Edits to a minibinder against a thioredoxin-dependent peroxiredoxin

Target, thioredoxin-dependent peroxiredoxin from Tsukamurella (possibly one domain of it): MRIGQQAPDFALPDRTGTVRTLSELRGDGRAAVFFYLTAGLPVCVAEVGRFRDAGEEFDRRGTARIGISMDPLVRTQAFADVMEPGFPLLTDADGAVAARYDVKRGKFAVAPVRRQTFLIDTDGTVLHIVVGELRAVAHVEETLAFLRTLSG
Starting binder, a minibinder of 72 residues: GLERQLEILEEAFENLPAEYTEILFEPLQDLMIIAERSGADDALWRRMARFSARIFERHARSERRKRRRRRQ

Backbone model:
């Protein structure tokens, strides 16, 4: 996945089982799509909590927040119930969306996906990519820092 | 087992000052990785996930209090 490419669309269930798409969730604005390893892990809790707590700024900057993992729907539902993130957490149970974003790991890996956040511009292209496994909350900070450099 | 180790972390959480509770993130994460590999049931997993959220919320609240005090 490279900056300037069209972001792959997806159709994935949220906590209620309702299918959500990137194009619908992004609308005419931007989106921050982040992949996380496993619902409930402390690093994932911290990441989702920071995305939640920054909601007013993301809203002011017209940027939807979307979290994706390979967890079963029942775990995603429980995680969303605990966190109350204010944005969708989507289930990519077979990893097909993770594969299209080039973040799916092989079957022998410790974690099912690479932790990456894709900032998607108003034209649907990838504008910025945040990478890093160890500092998951840095993904929120770097995404916002990048958004702040943009005019309007 | 896993429940006993979780109880140890929960007890530590109750006894640590709020500004130090983030030290529990790594051991809890390690425990949850072991639990996933061992096929822990959903009830135990939910308990661990709730505890993760409690640690995060206490740490976040502590960080907000520190920022206010620096302004005084």

Peroxiredoxins are enzymes that use a reactive cysteine to break down peroxides. The surface of interest on this one combines a loop, T38 to L41, with nearby helices. P42, V43, V45, A46 and G49 offer a mostly nonpolar, small-featured patch, with V82 and M83 close by. Around it lie charged residues: R50, R52 and R75 are positive, D53 is negative. A good binder has to satisfy both the greasy patch and the charges.

The structures and the binding effects described here are all computed, by scoring interfaces that a model generated, and none is measured. The starting binder has no confidently modelled placement on the target. Each mutant is built on the template, meaning the best design so far, and is compared with it.

The first mutant carries D42→E, near the start of the binder's helix 3. The contacts of D42 are unknown, because the starting pose is uncertain. Statement: D42→E would impair recognition of the target. True?

Prediction: Not true; recognition would improve, by a clear margin, and the mutant becomes the template. E42 is modelled in a salt bridge with the target's R75. Both side chains are acidic, so the likely advantage is glutamate's extra length, which may help the charge reach the arginine.

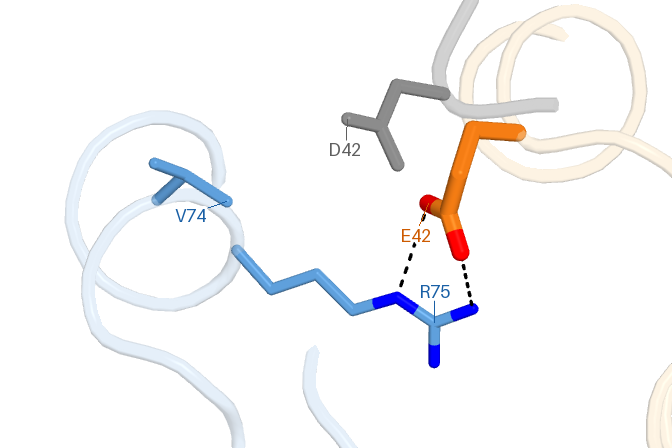
Close-up of D42→E with the target's V74 and R75; the old side chain is gray, the new one orange and the target blue. Dashes in these pictures mark polar contacts in a single prediction; the text follows the consensus of the predictions, so the two can differ.

Next comes F56→W, in the binder's helix 3. In the template, F56 lies against the target's V45, A46 and G49. Assess whether the F56→W variant is likely to gain or lose affinity for the target.

Prediction: Likely neither; affinity probably holds, and the template stays as it is. W56 keeps all three modelled contacts and adds one with R50. One large aromatic side chain replaces another, which probably explains why so little changes.

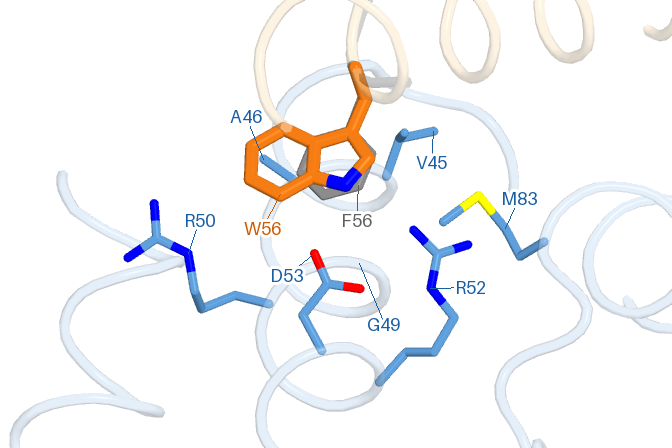
Close-up of F56→W with nearby target residues, including V45, A46, G49 and R50.

The same position takes a different side chain in F56→M. The residue being replaced is again the phenylalanine resting on the target's V45, A46 and G49. Is it true, as my colleague thinks, that this variant binds the target more poorly than the template? I would value your opinion.

Prediction: Yes, your colleague is right, and the expected loss is large. The template is kept. The model finds no placement for M56 that it can trust. Methionine is nonpolar but has no ring, so, with tryptophan tolerated here, an aromatic side chain seems to be what this patch needs.

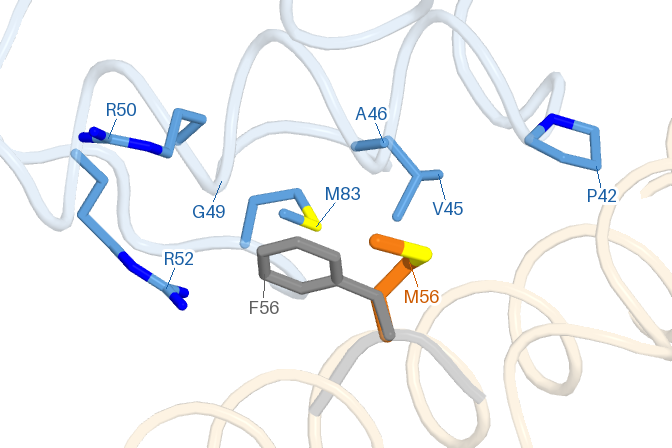
Close-up of F56→M, laid onto the earlier design's pose, with target residues including V45, A46 and G49.

The edit in this mutant is R46→Q, one helical turn along from E42 in helix 3. R46 makes only slight contact with the target's V74 and A78. Statement: R46→Q would impair recognition of the target. True?

Prediction: Not true; recognition would improve, and by a large margin. R46→Q joins the template. Q46 itself still makes only light contact, now with R75 and A78, while the binder's E42 packs against R75 as well as pairing with it. Removing a positive charge close to the target's positive R75 probably eases repulsion.

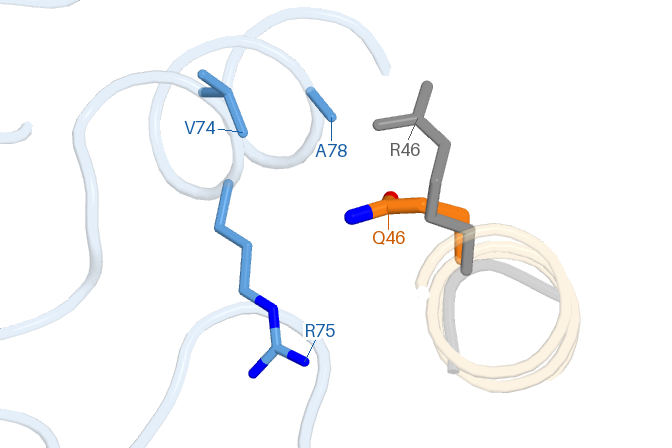
Close-up of R46→Q with the target's V74, R75 and A78.

Three edits arrive together here: E36→T in helix 2, and A53→V and F56→L in helix 3. E36 forms a salt bridge with the target's R75, A53 lightly meets V45, V82 and M83, and F56 covers V45, A46 and G49. Assess whether the triple variant is likely to gain or lose affinity for the target.

Prediction: Likely to lose affinity, and heavily; the template does not change. None of the three new residues has a dependable modelled position. The mutant gives up an acidic partner for R75 and an aromatic ring at once, and either loss could matter. The edits cannot be separated here.

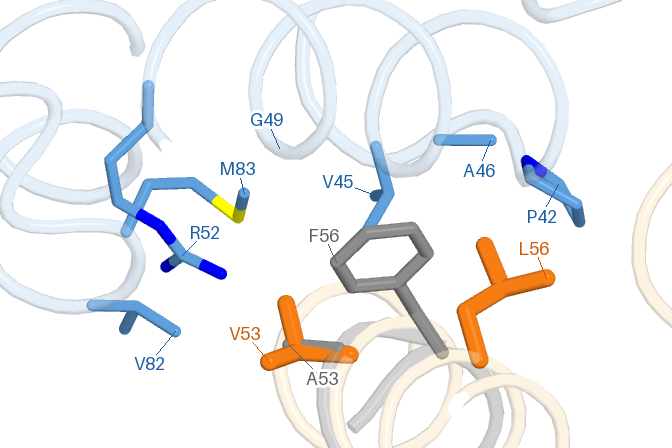
Close-up of F56→L and A53→V with target residues including V45, A46, G49, V82 and M83.

This mutant carries I34→A in helix 2. I34 has no steady contact with the target. Is it true, as my colleague thinks, that the I34→A variant binds the target more poorly than the template? I would value your opinion.

Prediction: No, binding is expected to be comparable, and the template is retained. A34 makes no steady target contact either. Trimming a side chain that lies away from the modelled interface plausibly costs little.

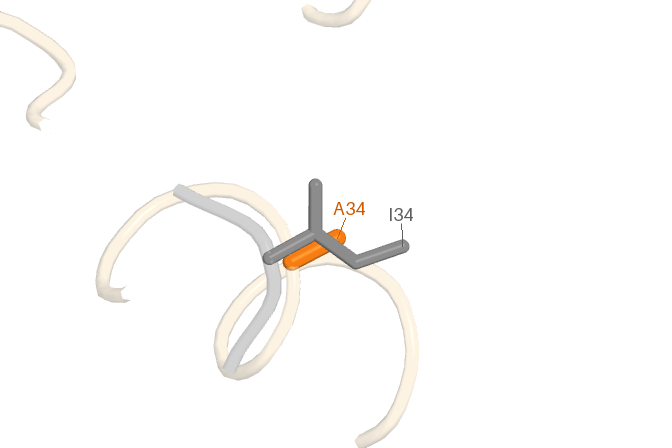
Close-up of I34→A, where no target residue is near enough to be drawn.

The edit A40→V falls in the loop between helices 2 and 3. A40 does not touch the target steadily. Statement: A40→V would impair recognition of the target. True?

Prediction: Not true; recognition stays about level, and the template carries on without the edit. V40 also stays clear of the target in the model. The added bulk is small and nonpolar, and nothing on the target appears to respond to it.

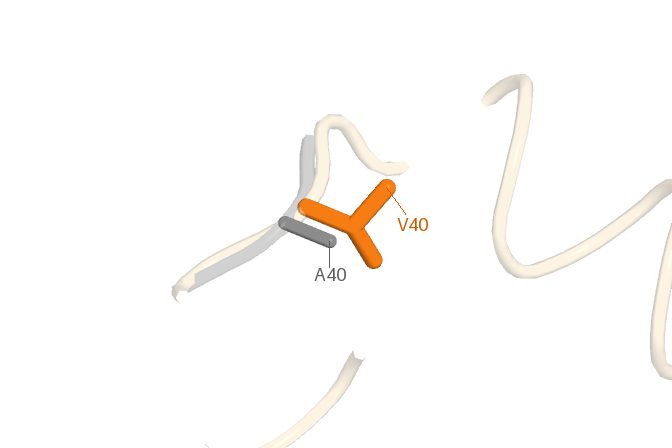
Close-up of A40→V, where no target residue is near enough to be drawn.

Here the edit is Q29→F in helix 2. Q29 packs against the target's L41, P42 and V43, and its side chain hydrogen-bonds to the backbone of V43. Assess whether the Q29→F variant is likely to gain or lose affinity for the target.

Prediction: Likely to lose affinity, by a large amount, so the template stands. F29 has no reliable modelled placement. Although the neighbors are nonpolar, phenylalanine's side chain cannot replace the hydrogen bond, which is the likely reason a greasier residue does not help.

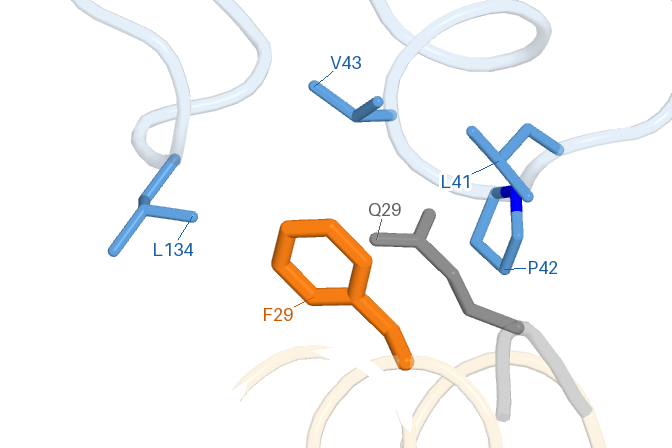
Close-up of Q29→F with the target's L41, P42, V43 and L134.

Now position 42 is edited again, as E42→A. E42 both packs on the target's R75 and forms a salt bridge with it. Is it true, as my colleague thinks, that the E42→A variant binds the target more poorly than the template? I would value your opinion.

Prediction: Yes, your colleague is right, with a severe loss expected. The template keeps E42. The alanine variant loses its confident pose. Alanine is short and uncharged, so it cannot pair with R75, and this single edit suggests that the pairing matters a great deal.

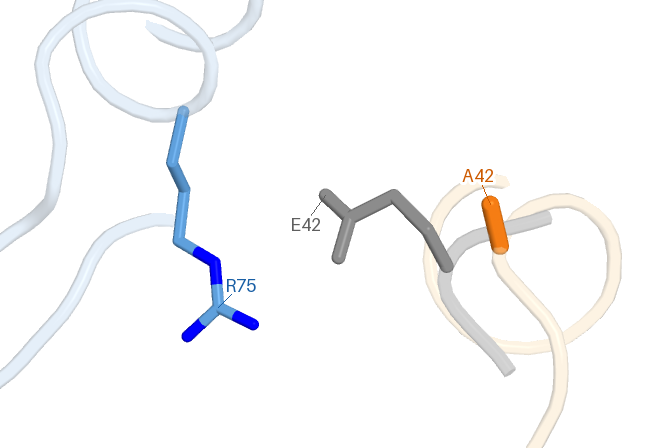
Close-up of E42→A with the target's R75.

In helix 3, next to F56, this mutant has E57→Q. E57 forms a salt bridge with the target's R52. Statement: E57→Q would impair recognition of the target. True?

Prediction: True, recognition would be impaired, and badly. The template is unaltered. Q57 has no steady contact with the target in the model. Glutamine is nearly the same size as glutamate but carries no charge, so the missing charge is the probable cause.

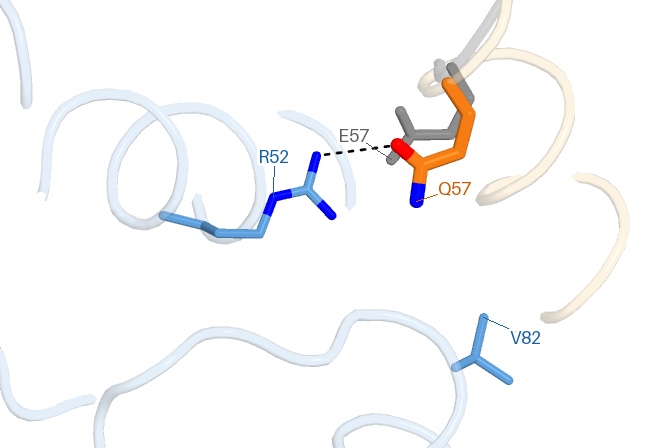
Close-up of E57→Q with the target's R52 and V82.

Another triple mutant combines L28→M and E36→G, both in helix 2, with Q46→E in helix 3. L28 packs on the target's P42, E36 is in a salt bridge with R75, and Q46 grazes R75 and A78. Assess whether this variant is likely to gain or lose affinity for the target.

Prediction: Likely to lose affinity, again by a wide margin; the template remains. No confident contacts survive at the three positions. Glycine has no side chain with which to pair with R75, which may contribute, but the shares of the three edits cannot be told apart.

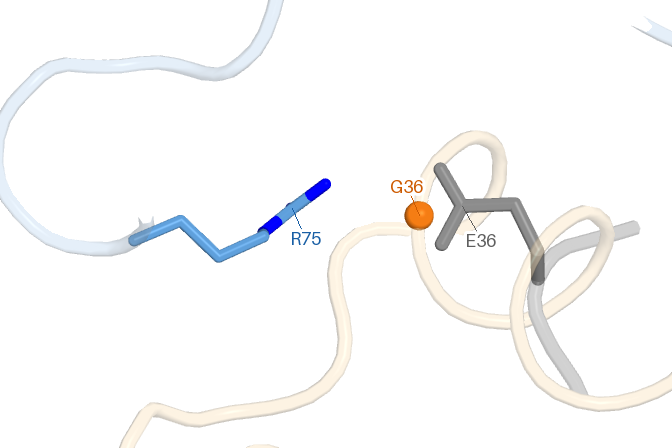
Close-up of E36→G with the target's R75.

The next edit, F25→L, is at the start of helix 2. F25 sits against the target's P42. Is it true, as my colleague thinks, that the F25→L variant binds the target more poorly than the template? I would value your opinion.

Prediction: Yes, somewhat more poorly; the loss is plain, though not drastic, and the template holds. L25 still packs on P42, so the list of contacts does not explain the drop. Leucine is smaller and lacks a ring, and it may simply cover the proline less well.

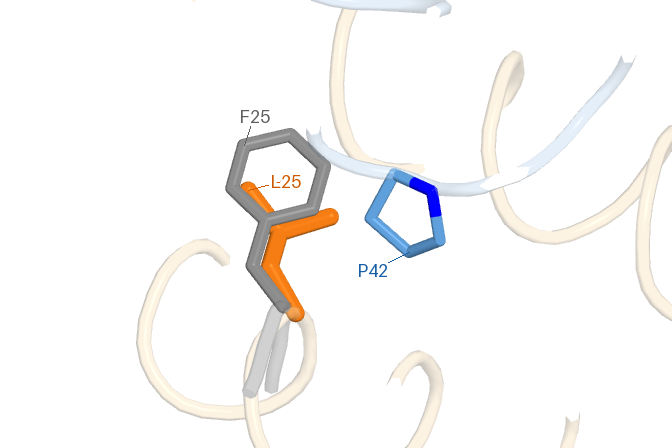
Close-up of F25→L with the target's P42.

This mutant brings together L28→V and Q29→E in helix 2 and A53→S in helix 3. L28 packs on the target's P42. Q29 packs on L41, P42 and V43 and hydrogen-bonds to the backbone of V43. A53 has slight contact with V45, V82 and M83. Statement: these three edits would impair recognition of the target. True?

Prediction: True, recognition would be strongly impaired, and the template is not replaced. The model gives none of the new residues a confident position. Q29→F alone was also costly, so the change at 29 is a reasonable suspect, but no one edit can be blamed.

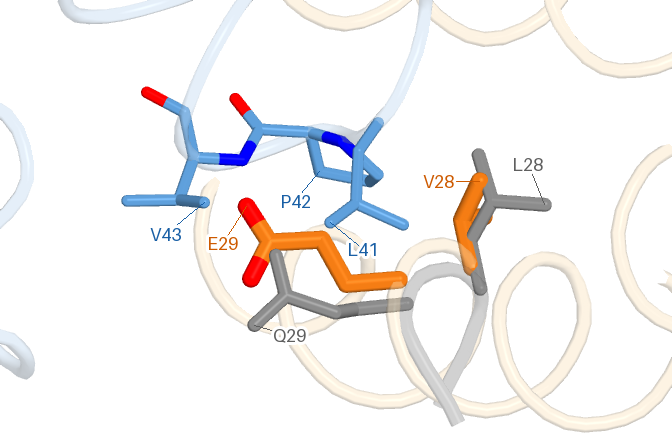
Close-up of Q29→E and L28→V, laid onto the earlier design's pose, with the target's L41, P42 and V43.

Three edits again: M32→Y in helix 2, with E42→A and S52→F in helix 3. M32 packs on the target's G40, L41 and P42. E42 packs on and pairs with R75. S52 packs on P42, and its side chain hydrogen-bonds to the backbone of G40. Assess whether this variant is likely to gain or lose affinity for the target.

Prediction: Likely to lose affinity, and by a lot; the template persists. Confidence in the pose disappears. E42→A alone was predicted to do comparable harm, so it could account for the result by itself. What M32→Y and S52→F do remains unknown.

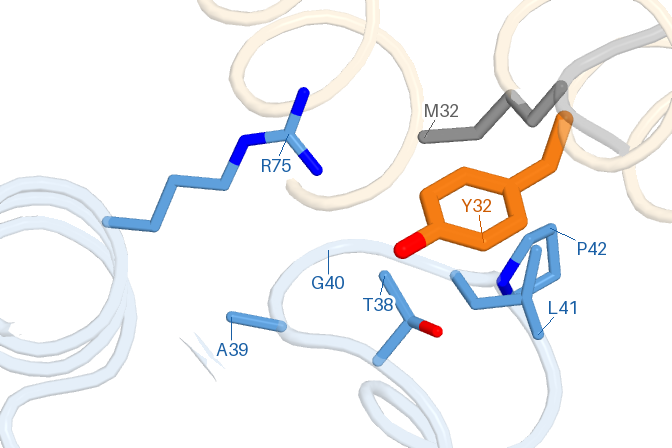
Close-up of M32→Y, laid onto the earlier design's pose, with target residues including G40, L41 and P42.

In this mutant, A40→V in the loop is joined by S52→A and R65→E in helix 3. A40 and R65 have no steady target contact, while S52 packs on the target's P42 and hydrogen-bonds to the backbone of G40. Is it true, as my colleague thinks, that the variant binds the target more poorly than the template? I would value your opinion.

Prediction: No, it is expected to bind more strongly, by a clear margin, and all three edits enter the template. A52 loses the hydrogen bond but packs on P42 and V45. Elsewhere, F25 gains contact with A46, while M32 loses contact with G40. A40→V alone made little difference, so the gain probably involves S52→A, R65→E or the combination. A small nonpolar residue does suit the greasy patch, but the contacts do not settle the credit.

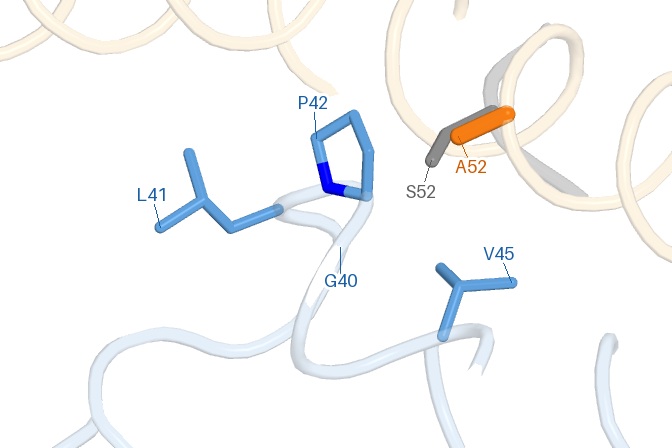
Close-up of S52→A with the target's G40, L41, P42 and V45.

Here A53→V is made by itself in helix 3. A53 touches the target's V45, V82 and M83 only lightly. Statement: A53→V would impair recognition of the target. True?

Prediction: Not true; recognition stays much the same, and the template keeps alanine. V53 packs more fully on the same three residues, yet no benefit is predicted, and the contacts do not say why. Since this edit is tolerated, the earlier failure of E36→T, A53→V and F56→L more likely stems from its other edits, although the template has changed since.

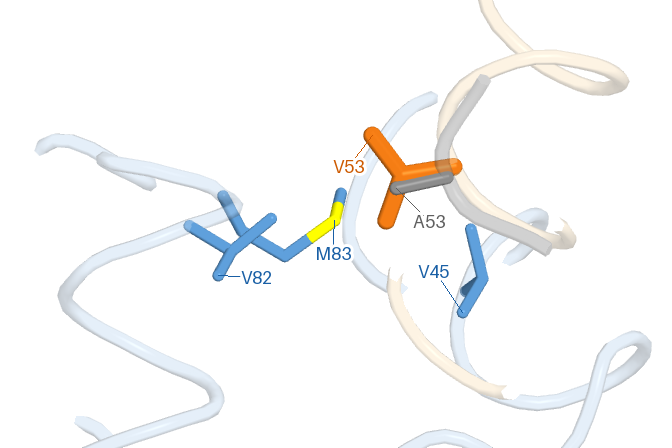
Close-up of A53→V with the target's V45, V82 and M83.

The next mutant has Q29→N and I33→D in helix 2 and R50→E in helix 3. Q29 packs on the target's L41, P42 and V43 and hydrogen-bonds to the backbone of V43. I33 lightly meets L41, and R50 lightly meets V82. Assess whether this variant is likely to gain or lose affinity for the target.

Prediction: Likely to lose affinity, steeply, leaving the template in place. No trustworthy pose remains. Asparagine is polar like glutamine but shorter, and I33→D puts a charge near a nonpolar leucine. Either could hurt, and the mutant does not reveal which does.

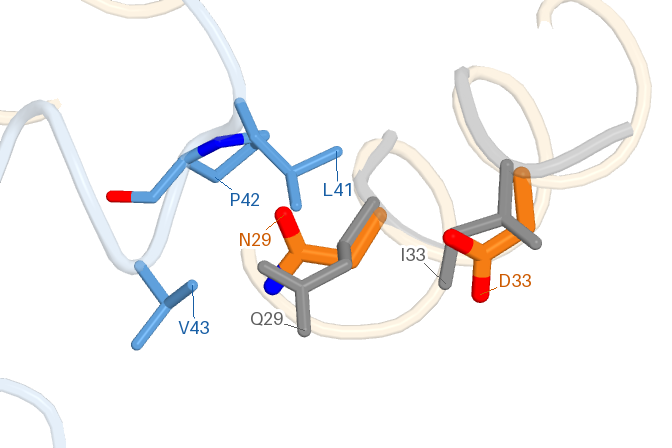
Close-up of Q29→N and I33→D, laid onto the earlier design's pose, with the target's L41, P42 and V43.

In helix 1, the edit is E3→R. E3 has no steady contact with the target. Is it true, as my colleague thinks, that the E3→R variant binds the target more poorly than the template? I would value your opinion.

Prediction: No, binding is expected to be comparable, and E3 stays in the template. R3 does not reach the target steadily either. Even a reversal of charge seems to matter little this far from the modelled interface.

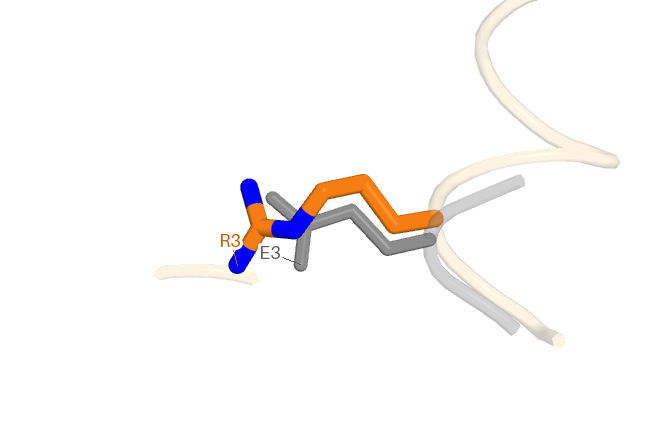
Close-up of E3→R, where no target residue is near enough to be drawn.

The best design overall is therefore the starting binder with D42→E, R46→Q, A40→V, S52→A and R65→E. It is predicted to bind far better than the start, and its modelled interface is confident.

Final binder: GLERQLEILEEAFENLPAEYTEILFEPLQDLMIIAERSGVDEALWQRMARFAARIFERHARSEREKRRRRRQ

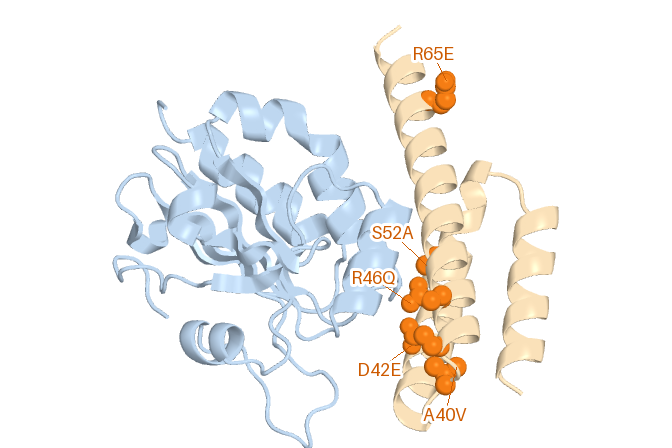
The whole final complex, with the target pale blue, the binder pale orange, and side chains that differ from the start shown as orange spheres.

What does this target want from a binder? The predictions favor a nonpolar core around the target's P42, framed by well-placed charges. In the final model, F25, L28, Q29, M32 and A52 all pack on P42. Position 25 favors phenylalanine over leucine. Position 56, which covers V45, A46 and G49, favors a large aromatic: tryptophan holds level, methionine alone fails, and leucine fails in company with other edits. Position 52 accepts a small nonpolar alanine, though its own share of the gain is unproven.

The target's arginines call for acidic partners. At 42, glutamate is favored over both aspartate and alanine for meeting R75, and at 57 a charged glutamate is favored over glutamine for meeting R52. E36 also pairs with R75, but it was replaced only alongside other edits, so its importance is likely rather than shown. Near R75, at position 46, neutral glutamine is favored over positive arginine.

Glutamine is worth keeping at 29, where it combines packing with a hydrogen bond to the backbone of V43. Phenylalanine fails there alone, while glutamate and asparagine fail only within groups. W45, A49 and R64 also touch the target in the final model but were never varied, so their value is untested.

The things to avoid are losing acidic charge opposite R75 or R52, giving up the ring at 56, and trading Q29 for a greasy residue. Positions 3, 34 and 40, away from the interface, appear tolerant of the single edits tried, and 53 accepts valine without gain.